The target was a fasciclin domain-containing protein from Cytophagales.

Target sequence: MNTQHLRAAVLLFSLAITSATLTHAQSTLKASGVATGKTMLASAQGQADYTTVLKLLTASGLDKQANAAGQYTVFAPNNGAFDELGDATLQELLLPSSKSRLAKMLAYHVVKGRYTSDKLRDGQTLTNLTGQILVVHKQGDNITITDGRGTVADVIQRDVRATNGVIYTINKVLEKNLPQADIR

Starting binder sequence: SEEAEELFDELMDEMMEELREAMKNGGHKNVLKIILSMIIIVIAFFNYEEKEEEEEEEEEEEEQ

The two are predicted to dock like this:
């Protein structure tokens, strides 16, 4: 087992930190379908905070594997979404004992496939990485994502199109809690 | 689901620590960036597991 491939895959998260560059472009080009012309990984060039990570990715060749990973659509919660989650819930998710739960919660926000806003239809279902169904509601320019537990998230920043994926910004955290008391 | 899961766990731990630090500073802006980074880690891990499964299937077919 070669763990260097996985280390490089995780070092992709340092490149996601440079999404500050994408954020500036988003504020200027926030109209639907903004293409950056770069992978989510490559949009990070010029950021000094992850220079070591980028060197390790390049030396291992895993930056090429990440770019060949296929297409994904990400519904990323914004700061307001975490404010609504509440301090107690967020602190619980950040406990070391909650790591697996946090990872599953994050995976709920990922759908395999490239779903730009022009491809989304009202009432369409998407299956996320955890197998949960997300329902798209589209009313003119407004897009909402409803998870299987009734959370309705507004898309507040439409599709940012990287070469290997699409990123939407939403105002709620999906699948934040599914206790048994909330069963049918 | 072996050493790959251990590495994933370690990197998630590092990101969770960074998220805790960002929250101490009241840095709402950093929280979004860290969450996006963690989501990218999840994507990379999922793709890595799929690639290893494909390579193992190809090796088994060649041996047969």

All structures and binding outcomes described here were computed by a predictive model, not measured.

The E18M variant showed essentially unchanged predicted binding. E18, in the binder's first helix, had no steady contact with the target, whereas methionine reached the ring of target Y50. That extra packing apparently counted for little, and the starting design remained the template, the best design so far, on which the next variant was built.

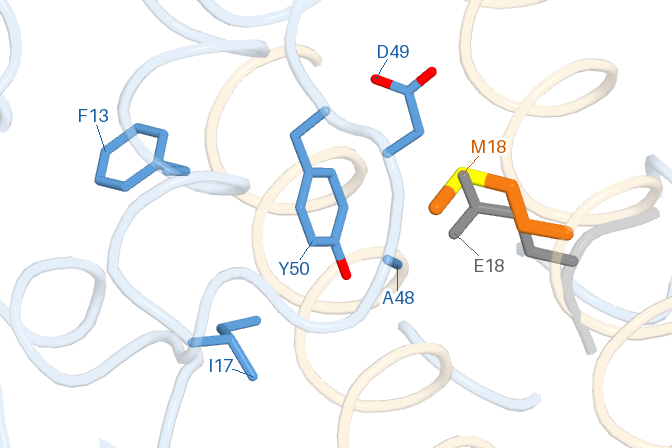
E18M beside target D49 and Y50, with the old side chain gray, the new one orange and target residues blue. Each close-up shows one of several predicted models, with close polar atoms joined by dashes; the discussion ignores those that don't recur across predictions.

The variant combining A4Y, L7F, M16L and I35E was expected to bind less tightly than the template. The model could not place it confidently, so its new contacts were unknown. In the template, A4 and L7 had little or no contact, but M16 lay against target L94, K99 and L102, and I35, in the second helix, against target F82 and L106. Burying a charged glutamate between those two nonpolar residues could have been costly, although the four mutations could not be separated. All were dropped.

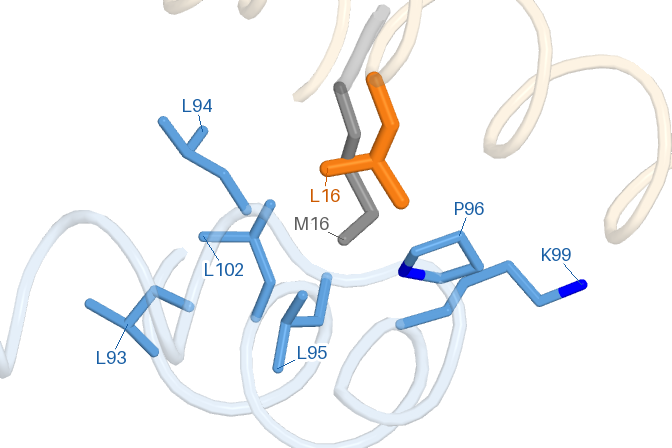
M16L near target L94, K99 and L102.

Predicted binding after K29R was on par with that of the template. In the loop between the binder's helices, lysine and arginine both only grazed target N79. One long, positive side chain had replaced another at the fringe of the interface, and the template stayed as it was.

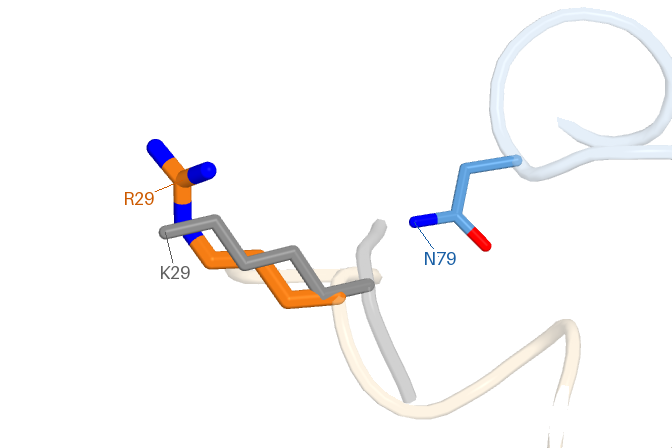
K29R near target N79.

S37M raised predicted affinity by a large margin. The small, polar serine in the second helix had made no lasting contact, while methionine settled against target L41 and Y50. Its flexible, nonpolar chain probably filled space that serine had left empty. Elsewhere, binder M15 gained packing on target Y50, binder L32 reached target T169, and binder K33 formed a hydrogen bond to the backbone of target S43, though binder M12 lost target A103. Because the mutation came alone, the gain could be credited to it, and this variant became the template.

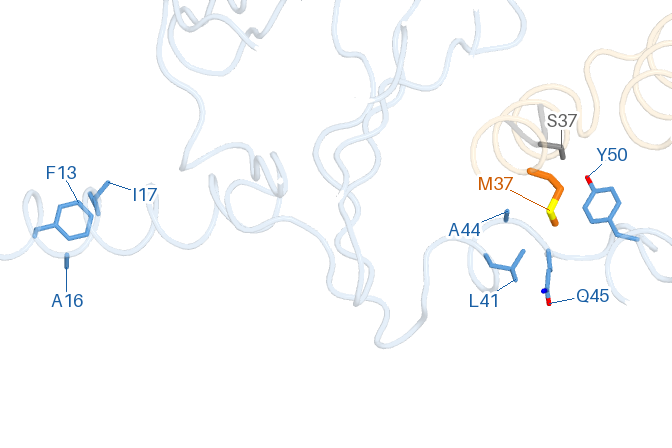
S37M with target L41, A44, Q45 and Y50.

Together, V31A, M37R and I43V sharply lowered predicted binding. No reliable arrangement of the complex emerged, so only the old contacts offered clues. All three sites were in the second helix: V31 had rested on target F82, M37 on target L41 and Y50, and I43 on target Y72 and V110. Shortening two nonpolar side chains and putting a charge on the third plausibly undermined this packing, but no single mutation could be blamed. The template was retained.

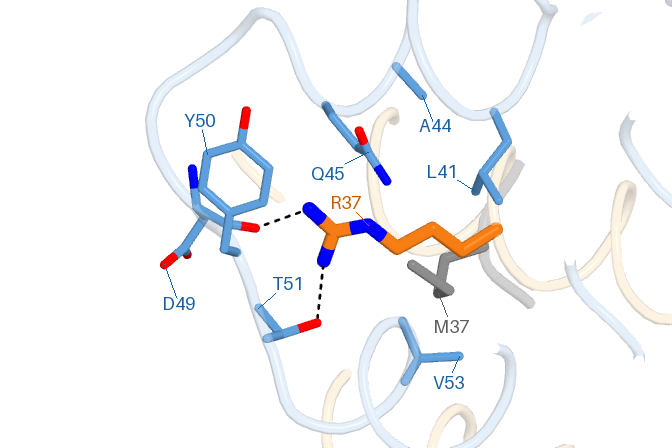
M37R near target L41, Q45 and Y50.

Comparing E18I, K29R and I40Y together against the template, the predicted advantage went heavily to the template. I18 packed against target D49, and R29 still only brushed target N79. Binder I40 had nestled against target M40 and L41, but tyrosine gave up that packing for glancing contacts with target I17, T18 and I167. Binder L32 also lost target A76 and T169, and the K33 hydrogen bond disappeared. Since K29R and a different mutation at position 18 had been neutral earlier, a poor fit of the bulky tyrosine was the likeliest explanation, though not an isolated one. The variant was set aside.

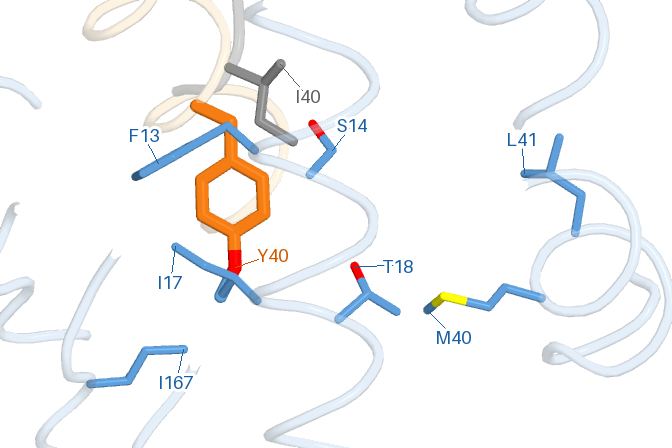
I40Y among target I17, T18, M40, L41 and I167.

The variant carrying L11I, M23L and L32D showed improved predicted binding. In the first helix, I11 kept target L56 and L57 but lost V53, while L23 kept target L90 but lost L94. Early in the second helix, L32 had packed on target A76 and T169. Aspartate instead lay against target N78 and N79, preserving the backbone hydrogen bond to N79 and adding further hydrogen bonding to it. Nearby, binder H28 gained packing on target F82 and D83 and a hydrogen bond to target D87. A polar side chain may have suited the asparagine loop better, but the credit belonged to the set. All three mutations entered the template.

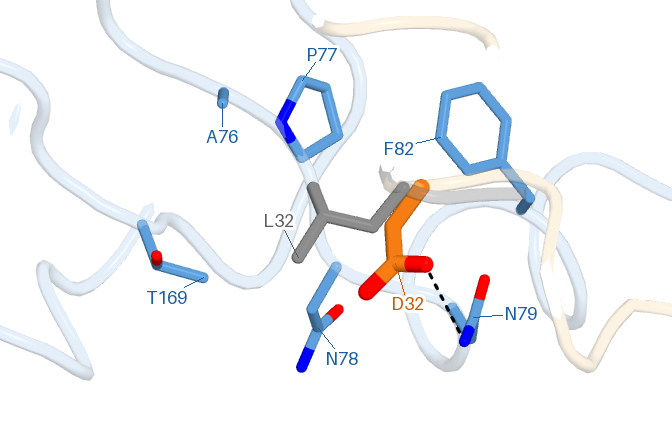
L32D beside target A76, N78, N79 and T169.

The variant with A4T, D13L, A44G and F46H was expected to bind more tightly than the template. T4 reached target L62, where alanine had made no steady contact. L13 gave up aspartate's salt bridge to target K99 but packed on both K99 and P96; the hydrocarbon stem of a lysine can be a good partner for leucine. Binder G44 only skimmed target L62, Q65 and A66, on which alanine had packed, and H46 kept phenylalanine's contact with target L129. Removing the methyl group at position 44 may have let the helix settle differently, as binder I41 now reached target L57. Binder M12 also regained target A103. All four were carried forward, their separate contributions unknown.

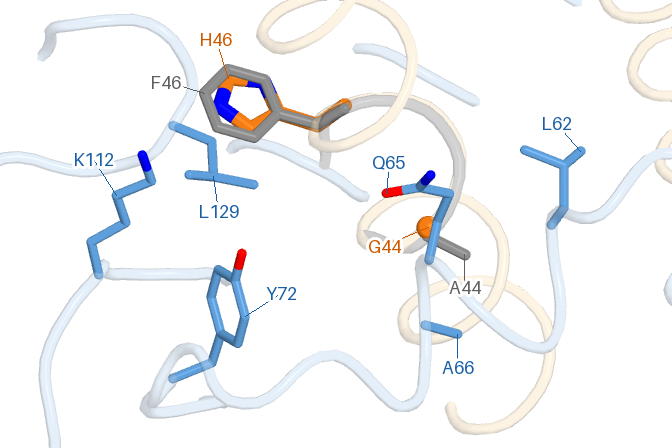
A44G and F46H with target L62, Q65, A66 and L129.

Predicted binding after T4A, D32L, M37A and G44A was far worse than that of the template. A4 lost target L62, and L32 kept its backbone hydrogen bond but no longer packed on target N78 and N79. Where M37 had covered target L41, A44, Q45 and Y50, alanine made only faint contact with Q45 and Y50. Binder A44 regained target Q65 and A66, but binder F8, M15 and V31 lost target L62, Y50 and F82, respectively. Losing the methionine was probably a major cost, given its earlier effect alone, though the three reversions could also have contributed. None was kept.

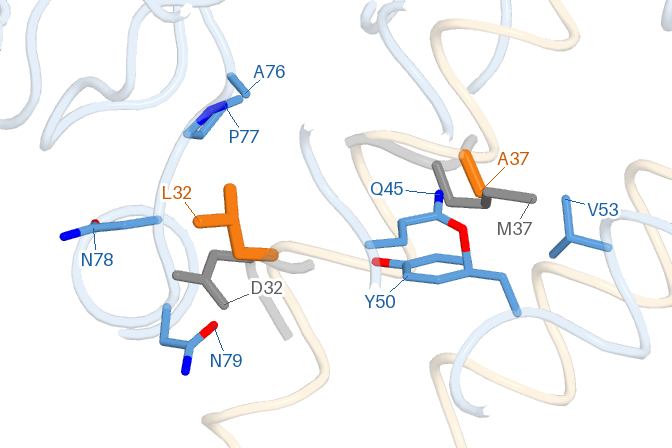
D32L and M37A with target Q45, Y50, N78 and N79.

The combination of D9L, M16L, K33R and I41V greatly lowered predicted affinity. L9 still touched target K99 but could not form aspartate's salt bridge. L16 held target L94 and L102 yet lost K99, as did binder M12. R33 gained a hydrogen bond to the backbone of target A44, and V41 stayed on target L57. The losses clustered around target K99, suggesting that a weaker hold there mattered, perhaps especially because the salt bridge from position 13 was already gone. The template stood.

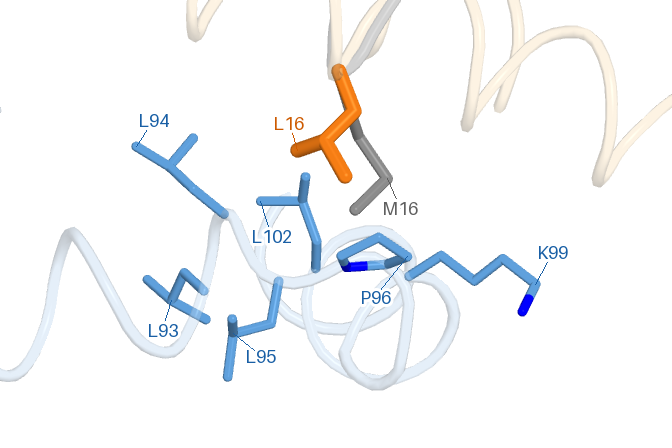
M16L with target L94, K99 and L102.

Together, M16H, K29E and N30T lowered predicted binding. H16 formed hydrogen bonds to the backbone of target L93 and L94 and packed on target L94, L95 and L102, but both it and binder M12 lost target K99. E29 and T30 gave up their light contacts with target N79, and binder V31 shifted from target F82 to N79. Methionine may have suited the leucine-rich patch and the lysine stem better than a polar ring, although its replacement was never tested alone. These mutations were discarded.

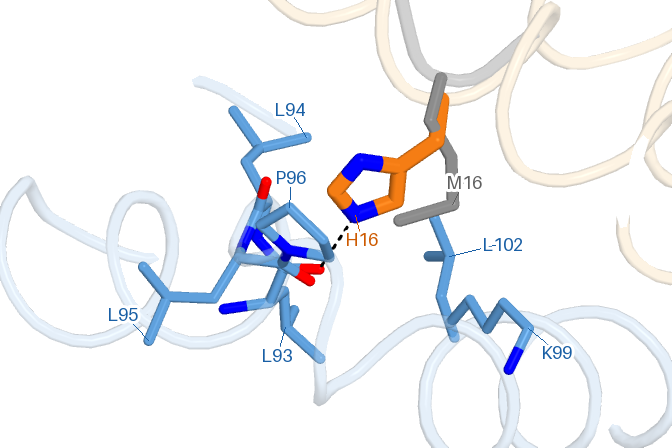
M16H beside target L93, L94, L95 and L102.

Setting E14I, N30K and K51A together against the template gave a predicted tie. I14 packed on target V53, which glutamate had only grazed, while K30 and A51 lost faint contacts with target N79 and Q65, respectively. Binder I39 gained target A76, but binder V31 again left target F82. The changes may have offset one another or simply been minor, and the template did not change.

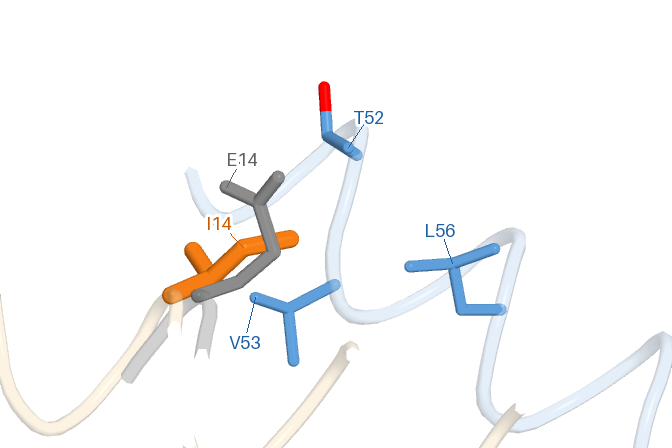
E14I near target T52, V53 and L56.

The L36F variant showed about the same predicted binding as the template. Phenylalanine preserved leucine's packing on target A44 and I167 and also reached target V74. Binder K33 gained target Q47, while binder M37 lost target Q45. The site seemed to have room for a larger nonpolar side chain without rewarding it, so leucine stayed.

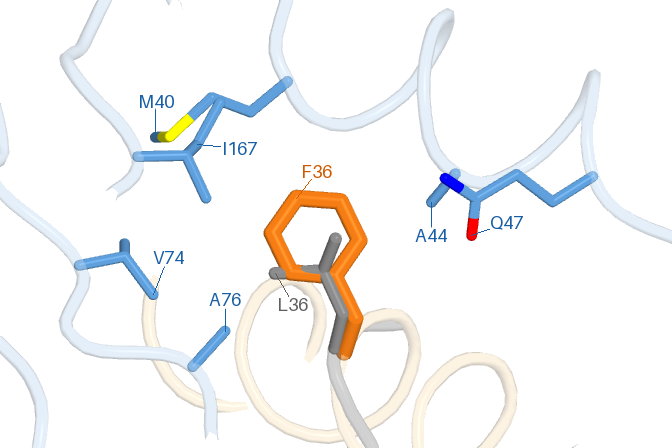
L36F with target A44, V74 and I167.

The E55A variant was expected to bind about as well as the template. Neither side chain, in the acidic tail of the second helix, made steady contact with the target, which probably explained why removing the charge mattered so little. The mutation was not adopted.

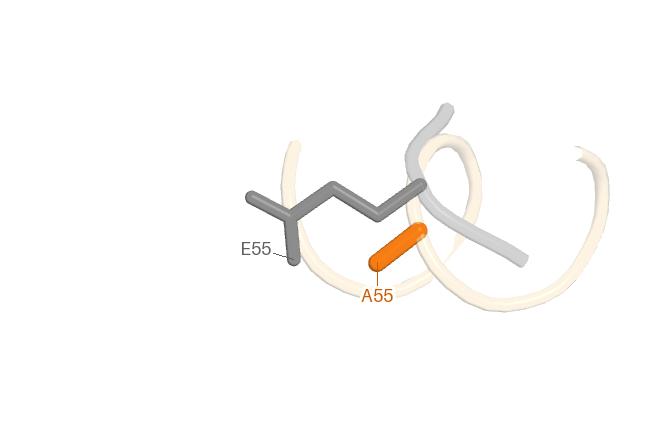
E55A, with no target residue close enough to be drawn.

Predicted binding after L19V was level with that of the template. The shorter valine still rested on target L94 from the first helix, although binder I35 lost its contact with target L106. Either nonpolar side chain appeared adequate at position 19, and the template kept leucine.

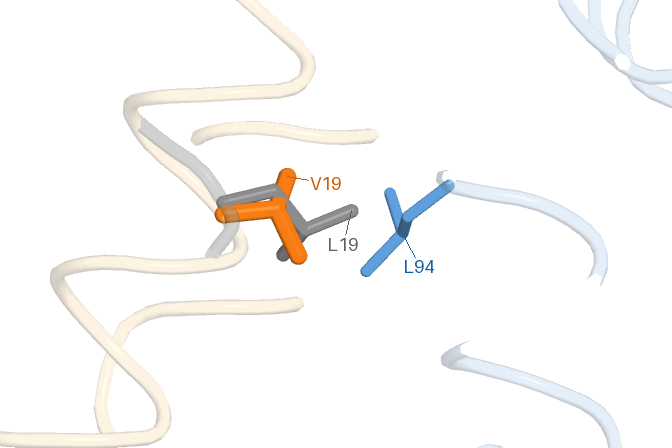
L19V beside target L94.

The best design overall therefore carried A4T, L11I, D13L, M23L, L32D, S37M, A44G and F46H. It was predicted to bind far better than the starting design, with a confidently modelled interface.

Final binder sequence: SEETEELFDEIMLEMMEELREALKNGGHKNVDKIILMMIIIVIGFHNYEEKEEEEEEEEEEEEQ

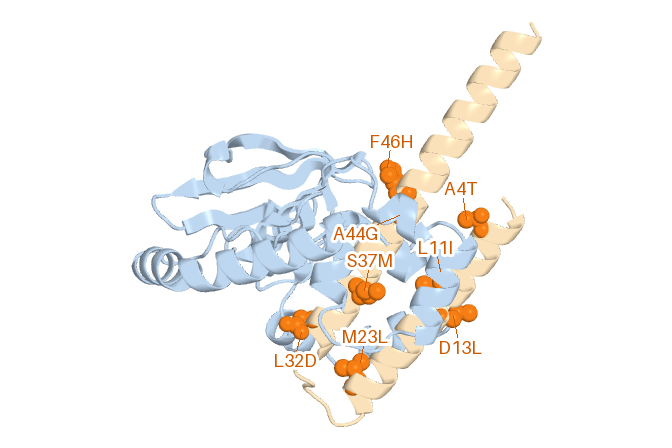
The whole final complex, with the target pale blue, the binder pale orange and the side chains that differ from the start as orange spheres.

For this target, the predictions favored two helices presenting a broad nonpolar face. The clearest preference was for methionine at binder position 37, against target L41 and Y50; designs with serine, alanine or arginine there all fared far worse, though only serine was compared alone. Around it, aliphatic side chains carried the second helix: V31 and I35 on target F82, M38 and I39 on target L106, I40 on target M40 and L41, and I43 on target Y72 and V110. In the first helix, I11 covered target L56 and L57, while M12, L13 and M16 gathered around target K99.

Polar groups were favored where they had partners, with binder D9 at target K99, D32 at target N79, N47 at target Y72 and E50 at target K112, although none of these was tested alone. On the evidence of combined mutations, the predictions argued against charges at positions 35 and 37, a bulky ring at 40, shrinking 31 and 43, and replacing D9 or M16. Positions 14, 18, 19, 29, 36 and 55 tolerated change, and an extra contact at 14, 18 or 36 was not enough to improve predicted binding.